Side-chain changes in an antibody Fv against antibiotic biosynthesis monooxygenase

The target is antibiotic biosynthesis monooxygenase from Actinomycetes, possibly a single domain of it: MAFIQIIDYRTDCPEEVDRVLTEWINASAGRRTATRTRVCRDRDDPTHYMEILEFDSYDDAVVNSELTMTNATHEAFVPLCTEGPHFINLDVMRDESW

The starting Fv, with VH and VL each numbered sequentially: VH: QVQLQESGPGLVKPSETLSLTCTVSGFSVSYASWHWVRQAPGKGLEWLGVIYNDEITIYNTPFTSRLTISVDTSKNQFSLKLSSVTAADTAVYYCARLPGPGGTHWGQGTLVTVSS VL: EIVLTQSPDFQSVTPKEKVTITCRASQSVYYNLHWYQQKPDQSPKLLIKHVKTLESGIPSRFSGSGSGTDFTLTINSLEAEDAATYYCQQDLSLPWTFGQGTKLEIK

Here is the predicted structure of the unmutated complex.
């Protein structure tokens, strides 16, 4: 069923992280299986971020994670983090729209 | 159950091409990245390269001119070709899925001897 | 290329002892460090992924620790079946690399 991955991290260089994400978006076009991503900053801690990725299934998330540009992005991203990244993998158990 | 099985000739002559195939069962070869690792007798593990599920390949530096990794989705297989072999290429060759979201799996390994 | 250096190369051990094996990276590998066990004539077997996460089915006597460049694999009460060669491996930066191995033998 629908699947969400949360990337929980801290950084002192969010503009560099944004550039890394932008490069992944451009390079993964036509190949990525993520259907949506949102980068969120913790209102109570301006160095703390969460990226929320949506997928149609866990298998789609696996496919996305194994793409070459996703691996390259991870290699560039990890050094920019002062904490994490921590990956939280979630099955959607209830989904309501208004 | 995911299983990986290497196949190919156990003996290769110097200067020829070493060719191995890994058959994947219980999982689609198109969903993950796939690795080749080798181990010379009595020595440690040596990473050779990877093919990603978008078919991009990355090879360890000493092998960039000699190594080709490819995938055949219709047979659910991926393959290794190593050209211009010498006795230094004698090793047990493993196909593998290394640590990642879909799990970790190794083939049983196959010994390839390079000898006249 | 990130070089992983293990210590010791070889250790003769007694059952029930606590055993530690170290892995030092030539530059930070952050959390991208894994540990394998390989018994004679067998494929490597993943023990620990991402420094400290125990792989499913691995006995709790195995544990991992460390960060950055210095990592440790610990076997808290050695069993005879733990006689094997142990490797660390990093997957932060291509090429992926392995340590040279640490062989444990039973006295």
């Amino acid at each position: 069923m629908a699947f969400i991955q949360i990337i929980d991290y801290r950084t002192d260089c969010p503009e560099e992280v944004d550039r890394v994400l932008t490069e992944w978006i451009n390079a993964s076009a036509g190949r990525r299986t993520a259907t949506r991503t949102r980068v969120c900053r913790d209102r109570d801690d301006p160095t703390h971020y969460m990226e929320i990725l949506e997928f149609d299934s866990y298998d789609d998330a696996v496919v996305n994670s194994e793409l070459t540009m996703t691996n390259a992005t991870h290699e560039a991203f990890v050094p920019l983090c002062t904490e994490g990244p921590h990956f939280i993998n979630l099955d959607v158990m209830r989904d309501e729209s208004w | 159950q995911v299983q990986l099985q290497e196949s190919g000739p156990g003996l290769v002559k110097p200067s020829e091409t070493l060719s191995l195939t890994c058959t994947v069962s219980g999982f689609s070869v198109s969903y993950a990245s796939w690795h080749w690792v080798r181990q010379a007798p009595g020595k440690g593990l040596e990473w050779l390269g990877v093919i990603y599920n978008d078919e991009i390949t990355i090879y360890n530096t000493p092998f960039t001119s000699r190594l080709t990794i490819s995938v055949d989705t219709s047979k659910n297989q991926f393959s290794l070709k190593l050209s211009s072999v010498t006795a230094a290429d004698t090793a047990v060759y493993y196909c593998a899925r290394l640590p990642g979201p879909g799990g970790t799996h190794w083939g049983q390994g196959t010994l390839v001897t390079v000898s006249s | 290329e990130i070089v992983l250096t293990q210590s010791p190369d070889f250790q003769s051990v007694t059952p029930k002892e606590k055993v530690t094996i170290t892995c030092r990276a030539s530059q930070s590998v952050y959390y991208n460090l894994h540990w394998y066990q390989q018994k004679p004539d067998q494929s490597p077997k993943l023990l620990i992924k991402h420094v400290k996460t125990l792989e499913s089915g691995i006995p709790s006597r195995f544990s991992g620790s460390g960060s950055g460049t210095d990592f440790t694999l610990t076997i808290n009460s050695l069993e005879a079946e733990d006689a094997a060669t142990y490797y660390c491996q990093q997957d932060l930066s291509l090429p992926w690399t392995f340590g040279q191995g640490t062989k444990l033998e039973i006295k």

All structures and outcomes here are computer predictions, judged at the binding interface, and none is measured.

Trial 1. What does VL L92->I do in CDR-L3?

Result: Computed binding goes down, and the starting Fv remains the working design. The leucine rests against target V78, while the isoleucine variant cannot be placed reliably. Both side chains are hydrophobic and equal in size, so the position of the branch may matter.

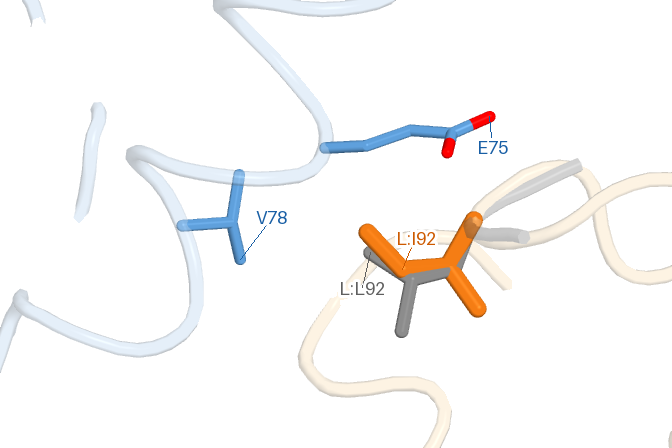
VL L92->I is shown near target E75 and V78, with the old side chain in gray, the new one in orange and target residues in blue. Throughout, dashed lines are the polar contacts of just the one model drawn; some don't hold up in repeat predictions, and the text doesn't count them.

Trial 2. How does the Fv fare with VH A32->P/Y52->L, in CDR-H1 and CDR-H2?

Result: It comes out far behind in the prediction, and neither change is kept. VH A32 touches target E66, and VH Y52 lies against target N71 and hydrogen-bonds to it. The variant's position on the target is uncertain. Proline could strain its loop, or leucine could be a poor substitute for a flat ring, but the two effects cannot be separated.

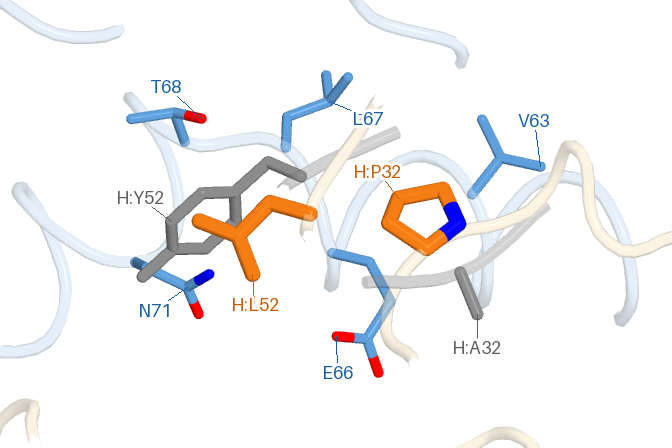
VH A32->P/Y52->L is shown with target V63, E66, L67, T68 and N71.

Trial 3. What about VH Y52->F on its own?

Result: This variant is expected to be a stronger binder and becomes the working design. Removing the hydroxyl gives up the hydrogen bond to target N71, but the ring still lies against that residue and also meets target T68. The ring's fit appears to be worth more than the bond, perhaps because a hydroxyl must shed water to enter an interface.

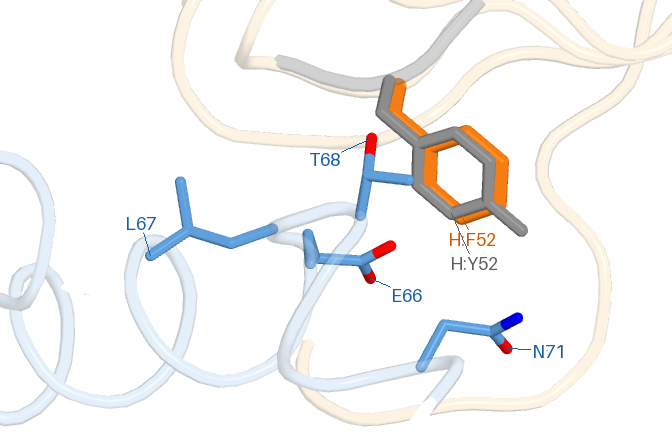
VH Y52->F is shown beside target E66, L67, T68 and N71.

Trial 4. What follows from VH P101->Y in CDR-H3?

Result: Computed binding stays about level, so proline remains. Proline touches target S65, whereas tyrosine also reaches target V62 and Q5 and forms a hydrogen bond with Q5. The contacts do not explain why this wider reach brings no gain.

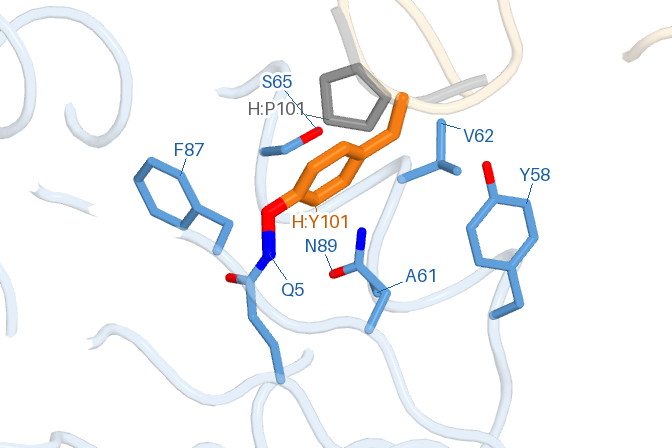
VH P101->Y is shown among target residues including Q5, V62 and S65.

Trial 5. How does the prediction respond to VL Y30->W in CDR-L1?

Result: Computed binding goes down sharply, and the tyrosine stays. Either ring sits against target V78 and P79, so the contacts leave the drop unexplained. The larger indole may simply fit this stretch of helix less comfortably.

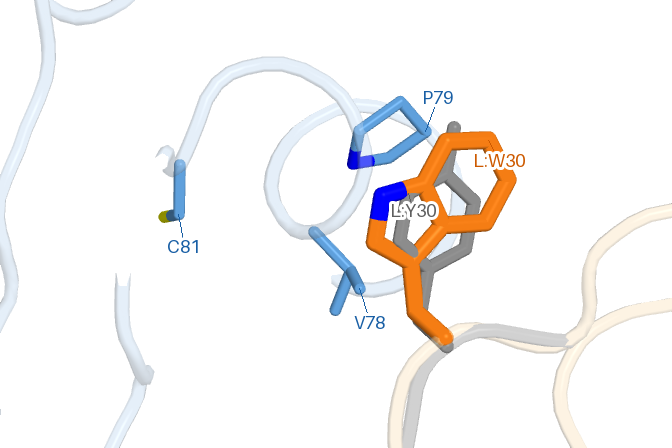
VL Y30->W is shown with target V78, P79 and C81.

Trial 6. What happens with VH D54->Q in CDR-H2?

Result: The variant is expected to be a much weaker binder and is set aside. The aspartate nestles against target L67 and T68, hydrogen-bonding to both the backbone and the side chain of T68. With glutamine, the prediction settles on no dependable arrangement. A longer, neutral side chain probably cannot reproduce those closely spaced bonds.

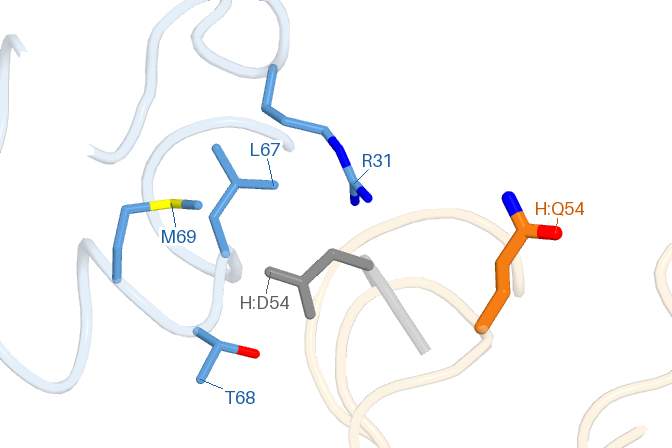
VH D54->Q, overlaid on the working design's pose, is shown with target R31, L67, T68 and M69.

Trial 7. Where does VH P101->L leave the design?

Result: It comes out far ahead in the prediction, and VH L101 joins F52 in the working design. Where proline meets only target S65, leucine fits against target Y58, A61, V62, S65 and N89, and its backbone hydrogen-bonds to Y58. A branched aliphatic side chain plausibly suits this partly hydrophobic patch. Since tyrosine brings no gain here, the benefit seems to need more than added bulk or the removal of proline.

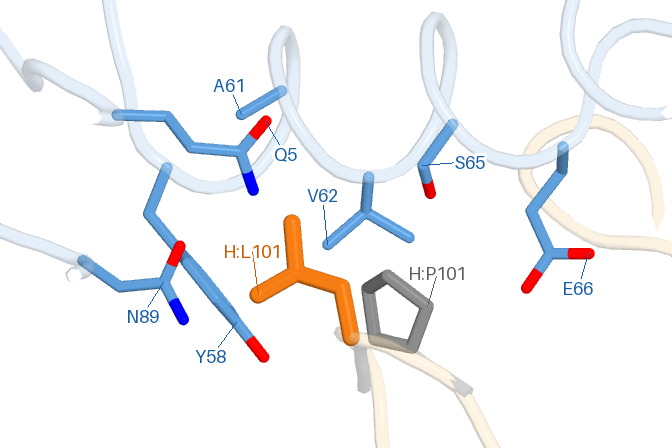
VH P101->L is shown among target residues including Y58, A61, V62, S65 and N89.

Trial 8. What is the effect of VL S93->Y in CDR-L3?

Result: Computed binding goes down, so serine is retained. Its hydroxyl hydrogen-bonds to target E75, whereas tyrosine only leans on that glutamate. Elsewhere, VH D54 loses touch with target L67, and VL Y31 with target P85. The ring likely carries its hydroxyl too far out for the bond and may nudge the Fv's seating.

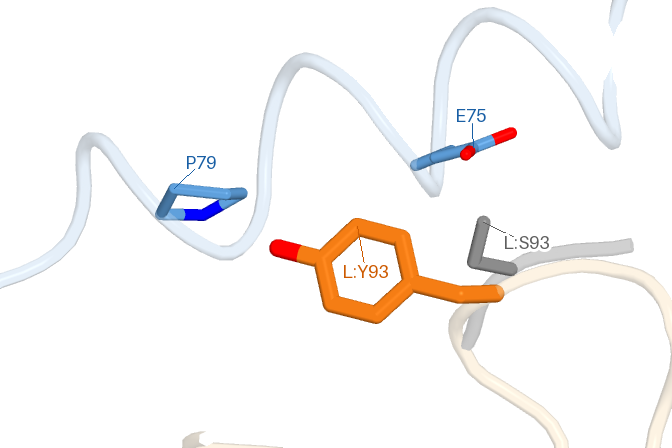
VL S93->Y is shown next to target E75 and P79.

Trial 9. How does VH F52->N compare with the working design?

Result: It falls far behind in the prediction, and phenylalanine stays. Asparagine makes a hydrogen bond to target T68 but gives up the ring's packing against T68 and N71, and VH D54 no longer rests on target L67. As in the comparison with tyrosine, covering this surface seems to count for more than a polar bond.

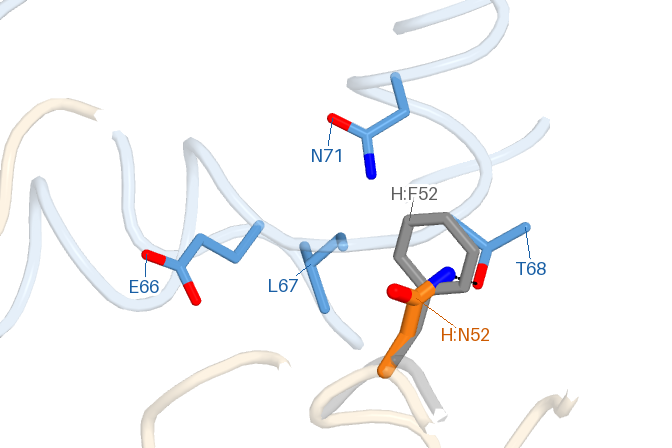
VH F52->N is shown with target E66, L67, T68 and N71.

Trial 10. What comes of VH N53->K/VL Y30->M, in CDR-H2 and CDR-L1?

Result: A much weaker binder is expected, and both changes are dropped. VH N53 hydrogen-bonds to the backbone of target V63 and touches target E66 and L67, while VL Y30 covers target V78 and P79. The variant's modelled placement is too uncertain to read contacts from. Crowding by lysine, loss of the tyrosine ring, or both could be responsible.

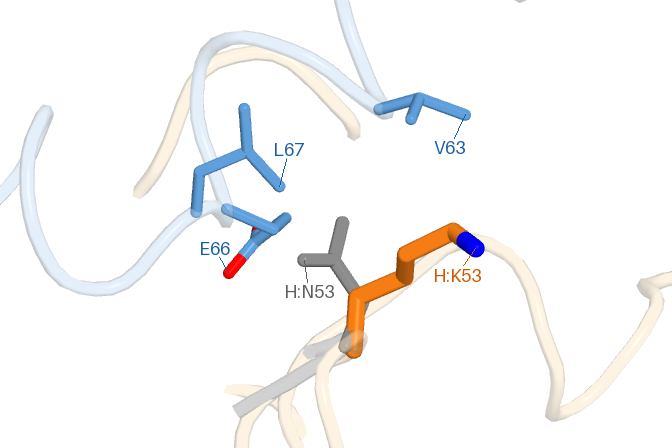
VH N53->K, one change of the pair, is shown with target V63, E66 and L67.

Trial 11. What does VH G102->A do in CDR-H3?

Result: The prediction is essentially unchanged, and glycine stays. Glycine only grazes target Y58 and V62, while alanine's methyl group settles against V62. VH Y31 also gains a contact with target D59, but the salt bridge from VH R97 to target E66 disappears. These gains and losses may cancel.

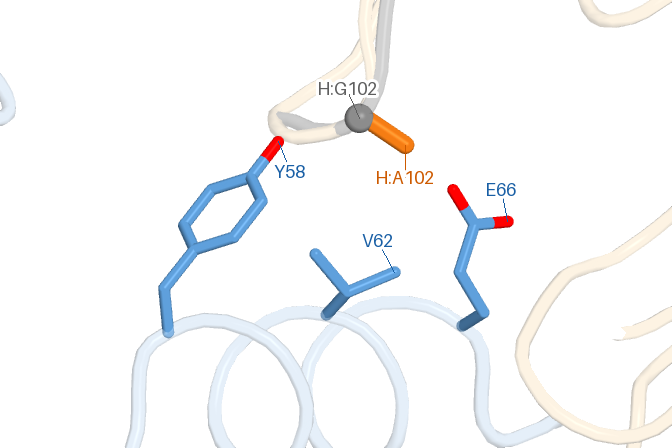
VH G102->A is shown near target Y58, V62 and E66.

Trial 12. How does VH N53->A/VL N32->K fare, in CDR-H2 and CDR-L1?

Result: Computed binding goes up, and both changes enter the working design. Alanine gives up the asparagine's bond to target V63 and its contact with target L67, but stays against target E66 and forms a backbone-to-backbone hydrogen bond with it. In VL, the asparagine hardly reaches target H74 and V78, whereas lysine lies against H74. A smaller VH side chain may let the backbones approach while the longer VL one fills a gap, but neither change is tested alone, so neither can take the credit.

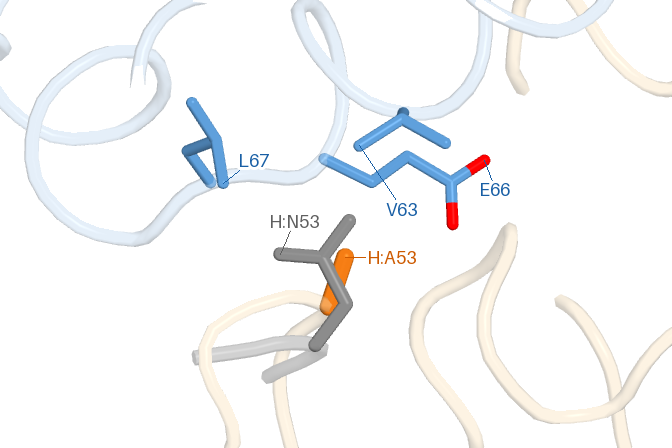
VH N53->A, one change of the pair, is shown with target V63, E66 and L67.

Trial 13. What happens when CDR-H2 takes VH F52->W/A53->R?

Result: The variant comes out far behind in the prediction and is not carried forward. Tryptophan keeps the contacts with target T68 and N71 and adds E66. Arginine keeps alanine's packing and backbone bond with target E66 and adds V63. However, VH S33 loses its hydrogen bond to the backbone of target E66. The combined bulk may disturb the fit around that glutamate, though each change's share is unknown.

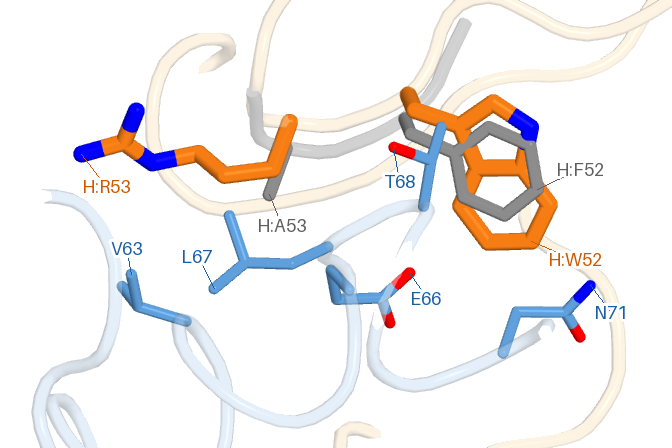
VH F52->W/A53->R is shown with target V63, E66, L67, T68 and N71.

Trial 14. What about VH D54->Y?

Result: Computed binding goes down steeply, so aspartate remains. Tyrosine touches target R31 in place of L67 and T68, and both hydrogen bonds to T68 vanish. VH S33 and A53 also lose their bonds to the backbone of target E66, and A53 stops packing against it. Taken with the glutamine variant, this suggests that the short aspartate anchors CDR-H2 and helps position its neighbours.

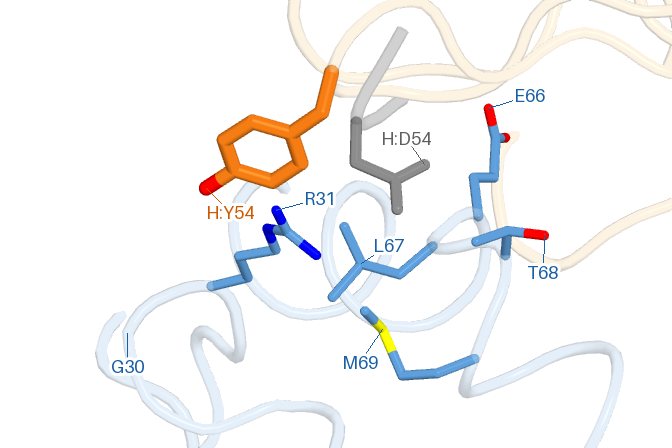
VH D54->Y is shown among target residues including R31, E66, L67 and T68.

Trial 15. How does the prediction respond to VH S33->D in CDR-H1?

Result: The variant is expected to be a far weaker binder, and serine is kept. VH S33 sits against target E66 and hydrogen-bonds to both its side chain and its backbone. Aspartate preserves the packing and the bond made by its own backbone, but loses the others and puts a negative charge beside the glutamate. Repulsion probably compounds the loss of the hydroxyl.

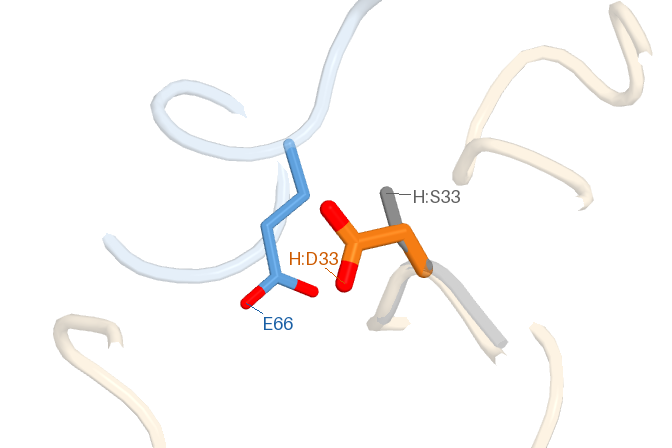
VH S33->D is shown beside target E66.

The best design of the series carries VH Y52->F/N53->A/P101->L and VL N32->K. It comes out far ahead of the starting Fv in the prediction, and its interface is modelled with confidence.

Its sequence is: VH: QVQLQESGPGLVKPSETLSLTCTVSGFSVSYASWHWVRQAPGKGLEWLGVIFADEITIYNTPFTSRLTISVDTSKNQFSLKLSSVTAADTAVYYCARLPGLGGTHWGQGTLVTVSS VL: EIVLTQSPDFQSVTPKEKVTITCRASQSVYYKLHWYQQKPDQSPKLLIKHVKTLESGIPSRFSGSGSGTDFTLTINSLEAEDAATYYCQQDLSLPWTFGQGTKLEIK

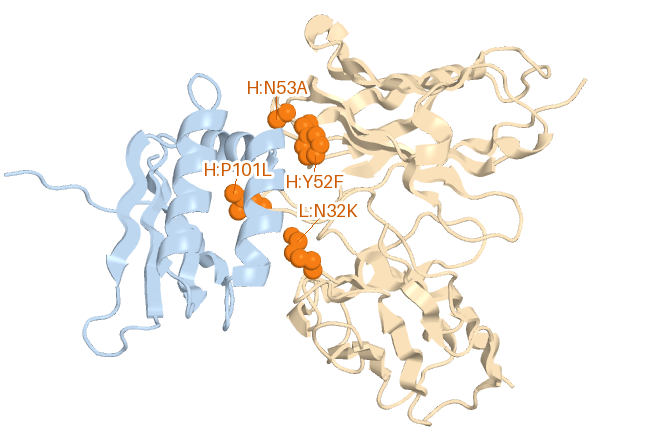
The whole final complex is shown with the target in pale blue, the Fv in pale orange and the side chains that differ from the start as orange spheres.

What, then, does this target want from a binder? Around target E66 and T68, the predictions favor short polar side chains that bond to backbone and side chain alike: serine at VH 33 and aspartate at VH 54. They favor hydrophobic packing nearby, with phenylalanine at VH 52 against target T68 and N71, and leucine at VH 101 against target Y58, A61, V62 and N89. That leucine gives the largest predicted gain. Alanine at VH 53 and lysine at VL 32 are favored as a pair.

Along the target helix from H74 to P79, the predictions favor keeping VL Y30 on target V78 and P79, VL L92 on target V78, and the small hydroxyl of VL S93 at target E75. VL Y31, VH Y31 and VH I56 also contact the target, but no trial varies them.

The predictions argue against a negative charge beside target E66, longer neutral residues at VH 54, a small polar residue at VH 52, added bulk at VH 52 and 53 together, and tyrosine at VL 93. Even close relatives, such as tryptophan at VL 30 or isoleucine at VL 92, lower computed binding. Overall, they appear to favor a close match of shape and chemistry over simply touching more of the target.